Scientist: The target is a DP-EP family protein from Gammaproteobacteria: MNATNLNQGPVIEVMITLDTNQEPKVTYLQEGEVCTGNVVVTCGEDITYRLVNSAGYAFMGAGFLTPYDNIIDSVQVSADGQELILVDEDNVQGTTKFQLIFTNTTNSLLLLSPDPQVINKDIKPPKY

The starting nanobody, numbered sequentially along its chain, is: QVQLQESGGGLVQAGGSLRLSCAASGNTISSYSMGWYRQAPGKEREFVAGISWNGRIDYADSVKGRFTISRDNAKNTVYLQMNSLKPEDTAVYYCAVSKLYSVRYGRYVDYWGQGTQVTVSS

Folding the sequences together gives this model.
Amino acid sequence: MNATNLNQGPVIEVMITLDTNQEPKVTYLQEGEVCTGNVVVTCGEDITYRLVNSAGYAFMGAGFLTPYDNIIDSVQVSADGQELILVDEDNVQGTTKFQLIFTNTTNSLLLLSPDPQVINKDIKPPKY
Amino acid sequence: QVQLQESGGGLVQAGGSLRLSCAASGNTISSYSMGWYRQAPGKEREFVAGISWNGRIDYADSVKGRFTISRDNAKNTVYLQMNSLKPEDTAVYYCAVSKLYSVRYGRYVDYWGQGTQVTVSS
Repeated sequence: MNATNLNQGPVIEVMITLDTNQEPKVTYLQEGEVCTGNVVVTCGEDITYRLVNSAGYAFMGAGFLTPYDNIIDSVQVSADGQELILVDEDNVQGTTKFQLIFTNTTNSLLLLSPDPQVINKDIKPPKY
Repeated sequence: QVQLQESGGGLVQAGGSLRLSCAASGNTISSYSMGWYRQAPGKEREFVAGISWNGRIDYADSVKGRFTISRDNAKNTVYLQMNSLKPEDTAVYYCAVSKLYSVRYGRYVDYWGQGTQVTVSS
């Protein structure tokens, strides 16, 4: 069953809200629960981010500190900017760091996620 | 929901040309990426060419320089101009549409056409 399970990985919801100073705040959720936004995947698993309840924002991309470490092969953004997928096509293990890049759809200023997200890519079997 | 209608396939001698068309309807598709795949008998379906929702063009290495993809957003139509055709280009050609930046990843193609046969005789 190895090949048929390798493409679907975590789905993280991203919520951008405004604080009392009208500054954006990024919150990550997984299965309805607040999380750090950091992910652990096995090789071949894609990572999906979805904007929820984030009026006025769209994904533009992701910025990687070490973009040629081959841990993530591609960033795919939907045309409506509400979904971003980190695509993994190979068996390179390791840790890579990235920030999500959002655009404000009114003024086109870019927002970066407030800290780098971390991908730990591994071949370990699941633990119970 | 998007419906795809392909046309332009047929039989042609090696060195010849064909132009494929794929018209999309149902929703406004100017915000989708569009492209072409092909599948020869006994082979897996493979990416041929794509044009992203923002206009960036991508080709498989095997067709680069011979095929040209284009789109007409007003008609919601993507075209594949195929020149210098080889017998290896014989396949069923499929239109592919995705909400993502690229149609290169078949697992993320949202809509497939029914296919049109291209046969290149030697």

Colleague: All structures and binding changes here are computed predictions, not lab measurements.

Scientist: If S102Y goes into the binder's CDR3, is the complex more or less stable?

Colleague: Less stable, by prediction, so Ser102 stays. Its backbone hydrogen-bonds to target Gln76, whereas the tyrosine variant has no reliable placement on the target. A bulky ring may not fit so close to that strand.

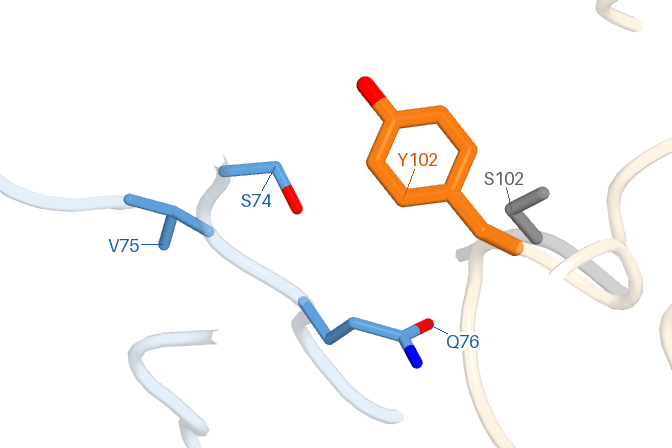
S102Y beside target Ser74, Val75 and Gln76, with the old side chain gray, the new one orange and the target's residues blue. These views use one predicted model apiece and draw its polar contacts as dashes; the text counts only contacts that most of the models share.

Scientist: How would you classify L100F, also in CDR3: enhancing, neutral or detrimental?

Colleague: Enhancing in the prediction, and it becomes the working design. Leucine rests against target Gln76, Ser78 and Ile85. Phenylalanine keeps those contacts and adds Val77 and Glu83, so its broad, flat ring seems to cover this patch of strands more fully.

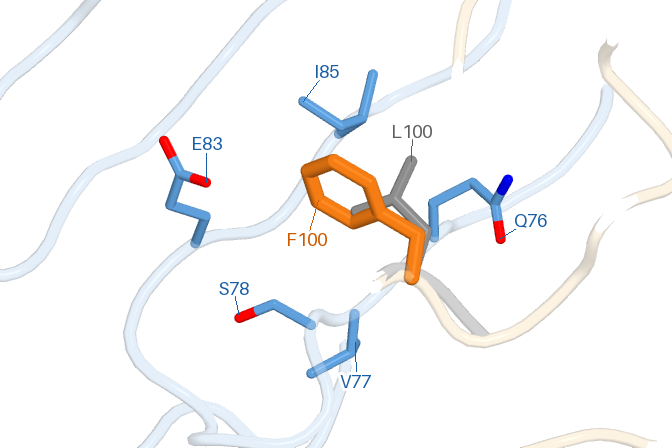
L100F with target Gln76, Val77, Ser78, Glu83 and Ile85.

Scientist: Is Y105L, further along CDR3, worth synthesizing for tighter binding?

Colleague: No, it is predicted to bind worse. Tyr105 hydrogen-bonds to target Ser74 and lies against Gln76, Val87 and Glu89. Leucine, shorter and lacking a hydroxyl, touches only Val87 and Glu89. Tyrosine stays.

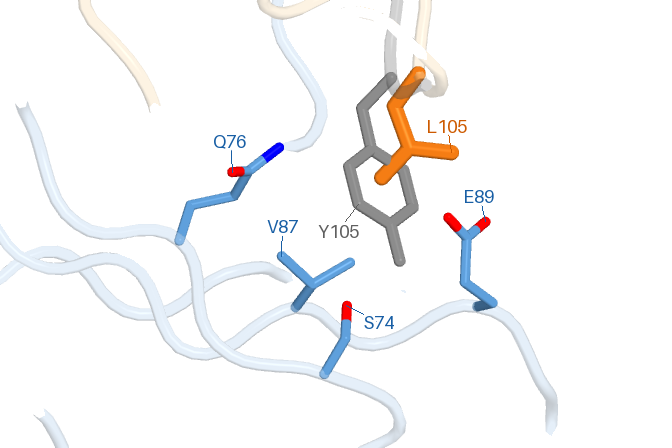
Y105L with target Ser74, Gln76, Val87 and Glu89.

Scientist: Should I worry that Y101T in CDR3 might wreck binding?

Colleague: No, binding is predicted to improve, and Thr101 joins Phe100 in the working design. Tyrosine's contact is a backbone-to-backbone hydrogen bond with target Val77. Threonine keeps it, adds a side-chain bond to the Val77 backbone and nestles against Gln76. Its hydroxyl sits near the main chain, which probably suits an exposed strand edge.

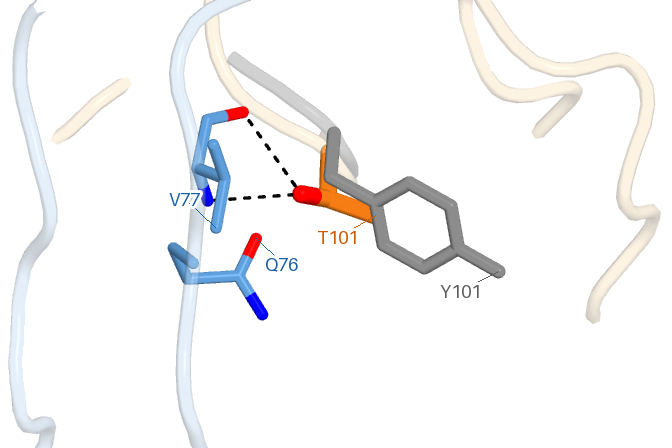
Y101T with target Gln76 and Val77.

Scientist: With Thr101 in place, does Y105L make the complex more or less stable?

Colleague: Less stable in the model, so it is dropped. Leucine touches target Gln76 and Val87 but loses Ser74 and Glu89. The backbone of binder Thr101 gains a hydrogen bond to target Gln76, which apparently doesn't compensate.

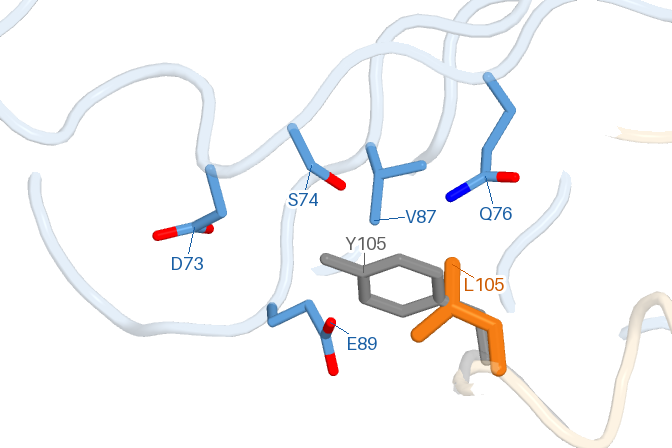
Y105L with target Asp73, Ser74, Gln76, Val87 and Glu89.

Scientist: In CDR2, is W53L enhancing, neutral or detrimental?

Colleague: Detrimental to predicted affinity, so Trp53 remains. Tryptophan hydrogen-bonds to the backbone of target Val77 and covers Val77, Ser78 and Ala79. Leucine's side chain cannot donate a hydrogen bond and reaches only Ala79.

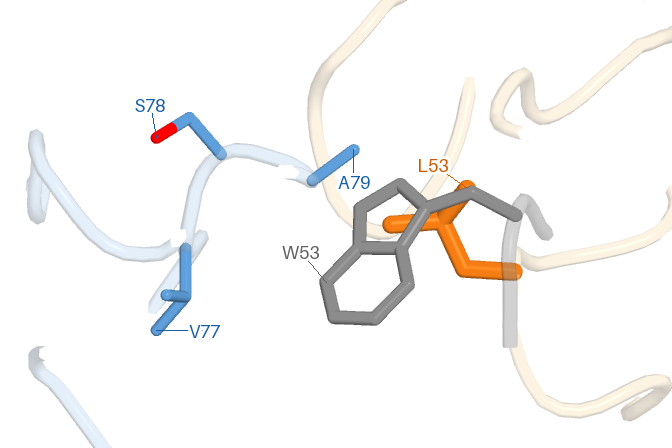
W53L with target Val77, Ser78 and Ala79.

Scientist: Would Y105H be worth making if I want a tighter binder?

Colleague: No, it is expected to bind more weakly, and Tyr105 stays. Histidine hydrogen-bonds to target Ser74, Gln76 and Glu89 and still packs against Gln76, Val87 and Glu89, while binder Thr101 gains a backbone bond to Gln76. Packing against Ser74 is lost, but the contacts don't clearly explain the decline. Extra hydrogen bonds need not pay, since polar groups must shed water to form them.

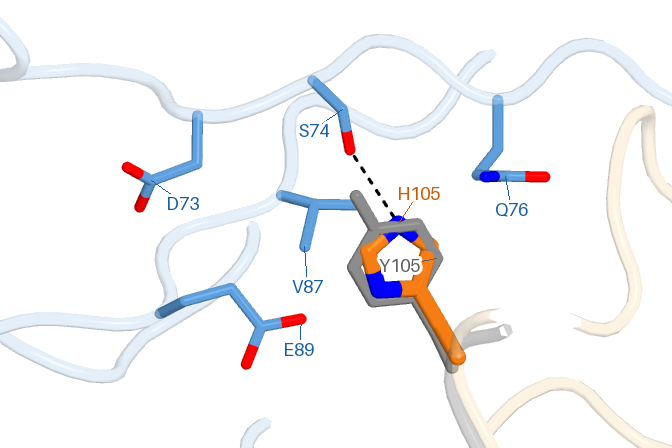
Y105H with target Asp73, Ser74, Gln76, Val87 and Glu89.

Scientist: I'm worried F100I might damage binding. Should I be?

Colleague: Yes, binding is predicted to worsen, so we keep phenylalanine. Isoleucine retains only target Gln76 and Ile85. Next door, binder Lys99 loses its contact with target Ser78 and its salt bridge to Glu83, suggesting that branching close to the backbone unsettles this part of the loop.

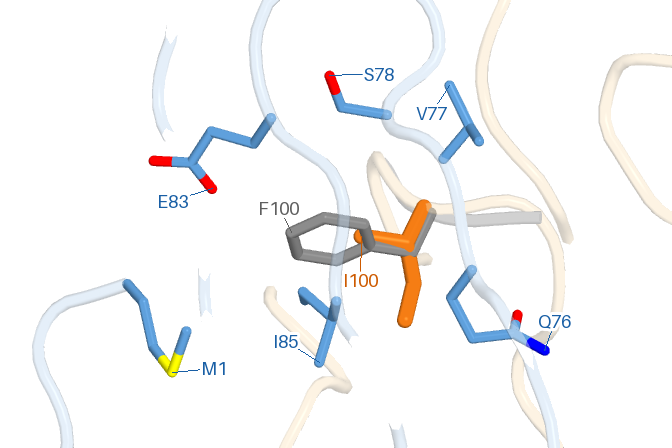
F100I with target Gln76, Val77, Ser78, Glu83 and Ile85.

Scientist: What does Y108W in CDR3 do to the stability of the complex?

Colleague: It is modelled as about equally stable, so the working design keeps Tyr108. Both rings hydrogen-bond to target Asp46 and lie against Asp46 and Ile85. Tryptophan gives up a bond to target Asn5 at little apparent cost, so either aromatic donor seems to serve.

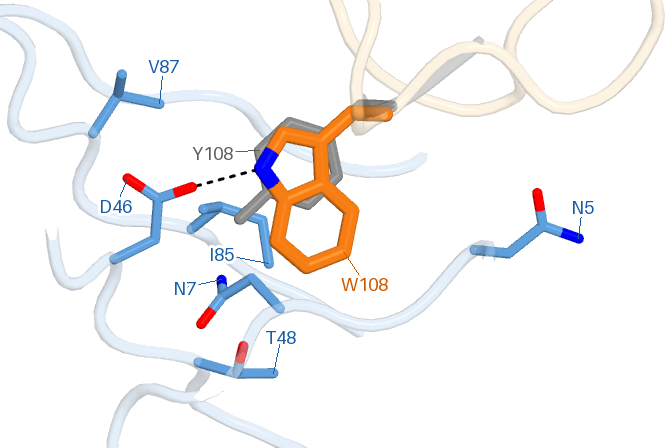
Y108W with target Asn5, Asp46 and Ile85.

Scientist: Would you class F100Y as enhancing, neutral or detrimental?

Colleague: Detrimental, according to the prediction, and it isn't kept. Tyrosine gains a hydrogen bond to target Glu83 and holds Gln76, Ser78 and Ile85, but loses the packing against Val77 and Glu83. Accommodating the hydroxyl may shift the ring from its best seat.

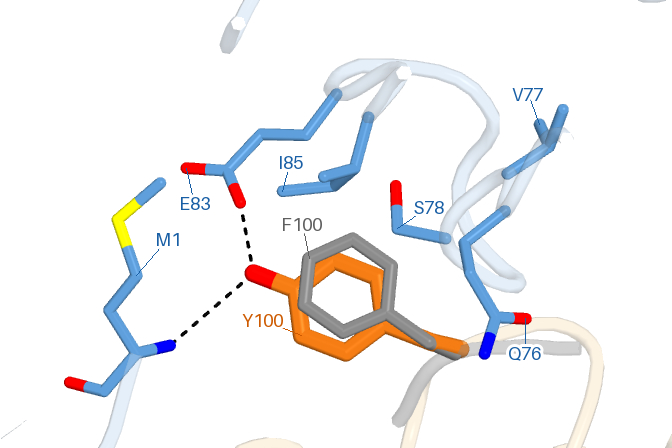
F100Y with target Gln76, Val77, Ser78, Glu83 and Ile85.

Scientist: Is Y105N a variant to synthesize for stronger binding?

Colleague: No, predicted binding is weaker, so tyrosine remains. Asparagine trades all the ring's contacts for a hydrogen bond to target Glu89. Binder Lys99 loses target Ser78, and binder Thr101 swaps its packing against target Gln76 for a backbone bond. Polarity alone seems a poor replacement for a large ring.

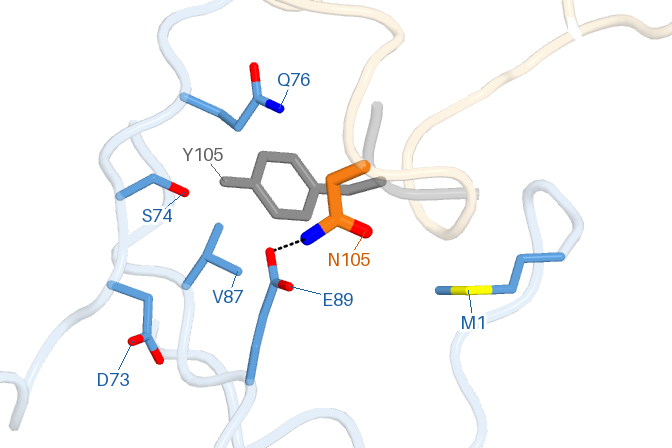
Y105N with target Ser74, Gln76, Val87 and Glu89.

Scientist: Should I fear that T101S will spoil binding?

Colleague: No, predicted binding is about the same, and Thr101 stays. Serine preserves the hydrogen bonds to target Val77 and bonds to Gln76 instead of packing against it, while binder Lys99 loses touch with target Ser78. The shared hydroxyl appears to matter more than threonine's methyl group.

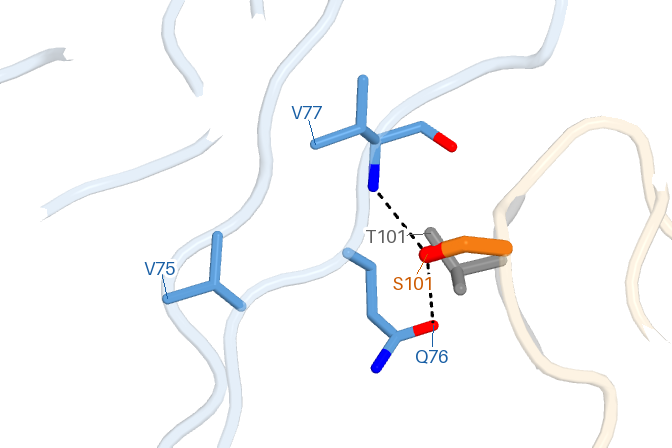
T101S with target Val75, Gln76 and Val77.

Scientist: With R107G in CDR3, would the complex be more or less stable?

Colleague: Far less stable, the prediction says, so it is discarded. Arg107 forms salt bridges with target Asp46 and Glu89 and leans on Asn5 and Asn7. With glycine, no dependable binding arrangement emerges. Losing the charge probably removes an anchor, and glycine may also loosen the loop.

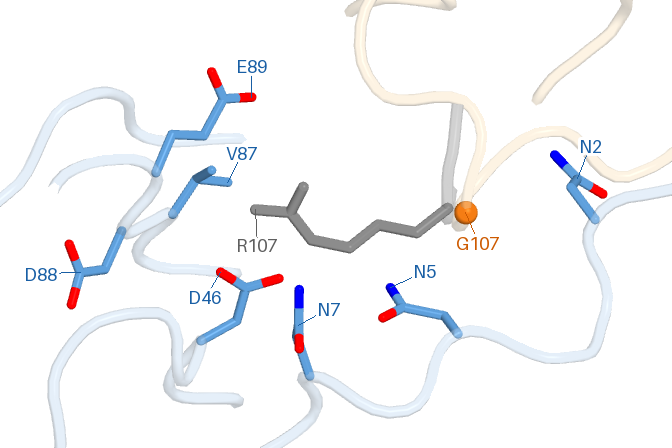
R107G with target Asn5, Asn7, Asp46 and Glu89.

Scientist: And is the substitution R107H enhancing, neutral or detrimental?

Colleague: Detrimental in the model, so Arg107 is retained. Histidine touches only target Leu6, and the salt bridges vanish. Shorter and mostly uncharged at neutral pH, it seems unable to span the acidic side chains as arginine does.

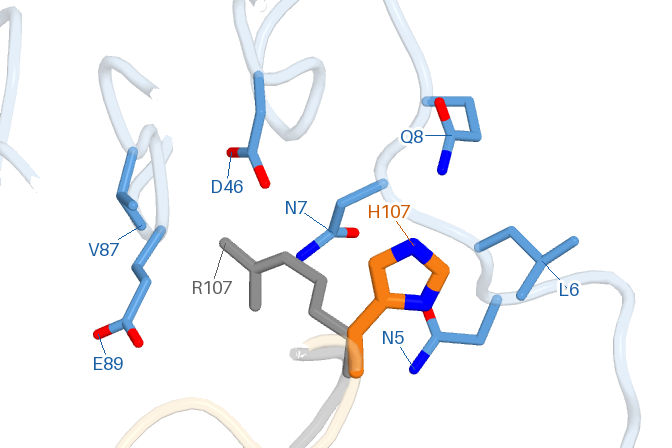
R107H with target Leu6, Asp46 and Glu89.

Scientist: For tighter binding, is the reversion F100L worth making?

Colleague: No, it is predicted to bind far worse, so Phe100 stays. Leucine keeps target Gln76, Ser78 and Ile85 but gives up Val77 and Glu83, and binder Lys99 loses its contact with target Ser78. The ring may support its neighbor as well as covering the patch.

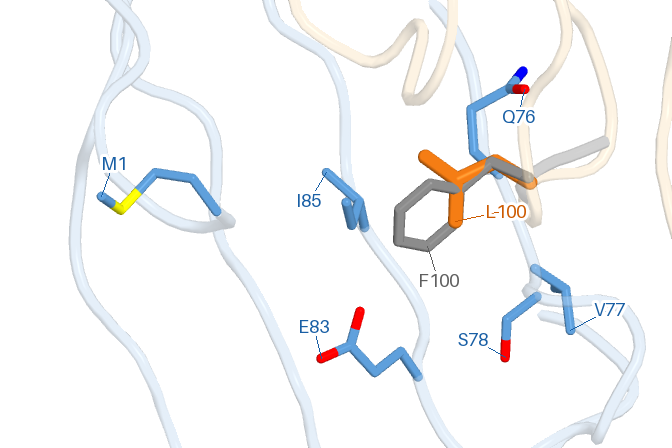
F100L with target Gln76, Val77, Ser78, Glu83 and Ile85.

Scientist: Do I need to worry about W53Y wrecking binding?

Colleague: No, it is expected to enhance binding, and Tyr53 enters the working design. Like tryptophan, tyrosine hydrogen-bonds to the backbone of target Val77 and lies over Val77, Ser78 and Ala79. The contacts are the same, so they don't explain the gain.

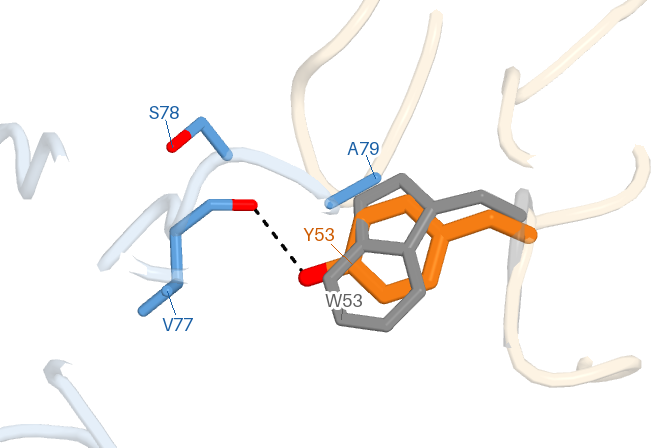
W53Y with target Val77, Ser78 and Ala79.

Scientist: Alongside Tyr53, does F100L leave the complex more or less stable?

Colleague: Less stable in this prediction, so phenylalanine remains. Leucine again touches target Gln76, Ser78 and Ile85 while missing Val77 and Glu83. Tyr53 doesn't appear to make up for that lost coverage.

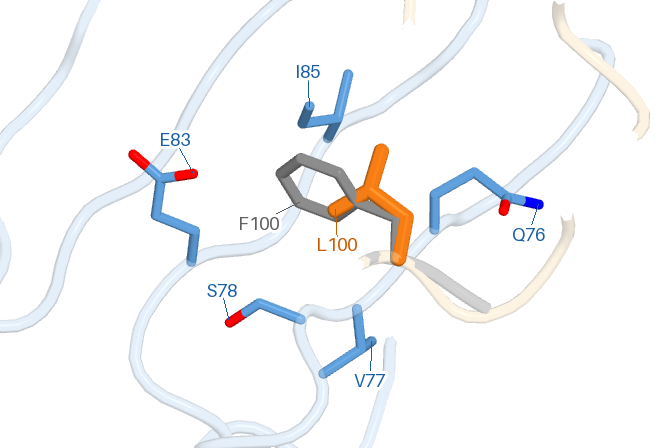
F100L in the Tyr53 binder, with target Gln76, Val77, Ser78, Glu83 and Ile85.

Scientist: Which design comes out best overall?

Colleague: The one carrying W53Y+L100F+Y101T, which is predicted to bind far better than the starting nanobody and has a confidently modelled interface.

Its sequence is: QVQLQESGGGLVQAGGSLRLSCAASGNTISSYSMGWYRQAPGKEREFVAGISYNGRIDYADSVKGRFTISRDNAKNTVYLQMNSLKPEDTAVYYCAVSKFTSVRYGRYVDYWGQGTQVTVSS

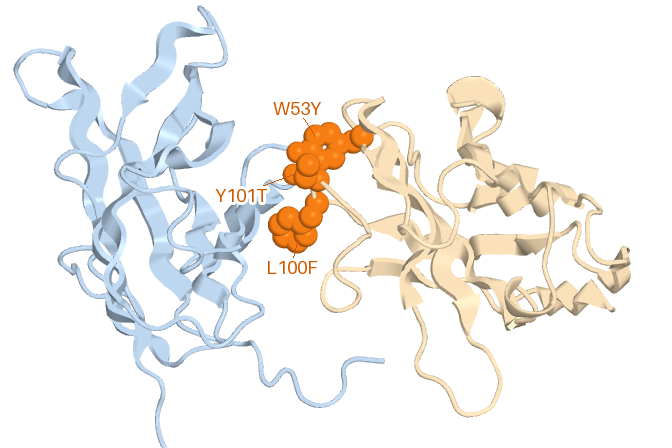
The whole final complex, with the target pale blue, the binder pale orange and the side chains changed by W53Y+L100F+Y101T as orange spheres.

Scientist: So what does this target want from a binder?

Colleague: The predictions favor a CDR3 that follows the target's Gln76 to Ala79 stretch through backbone hydrogen bonds from binder Lys99, Thr101 and Ser102, with Lys99 also pairing with target Glu83. Along that edge, they prefer a small hydroxyl side chain, threonine or serine, at binder position 101, and serine over tyrosine at 102.

Around it they favor aromatic rings: phenylalanine at binder position 100, spread from target Gln76 to Ile85, and tyrosine at 105, spanning target Ser74 to Glu89. Binder positions 53 and 108 suit rings that can donate a hydrogen bond, ideally tyrosine at 53 for the target's Val77 backbone, and tyrosine or tryptophan at 108 for target Asp46. Arginine at binder position 107 supplies the long, positive side chain that bridges target Asp46 and Glu89.

They argue against aliphatic replacements for the rings at 53, 100 and 105, against giving up the charge at 107, and against trading close packing for new hydrogen bonds, as with tyrosine at 100 or histidine and asparagine at 105.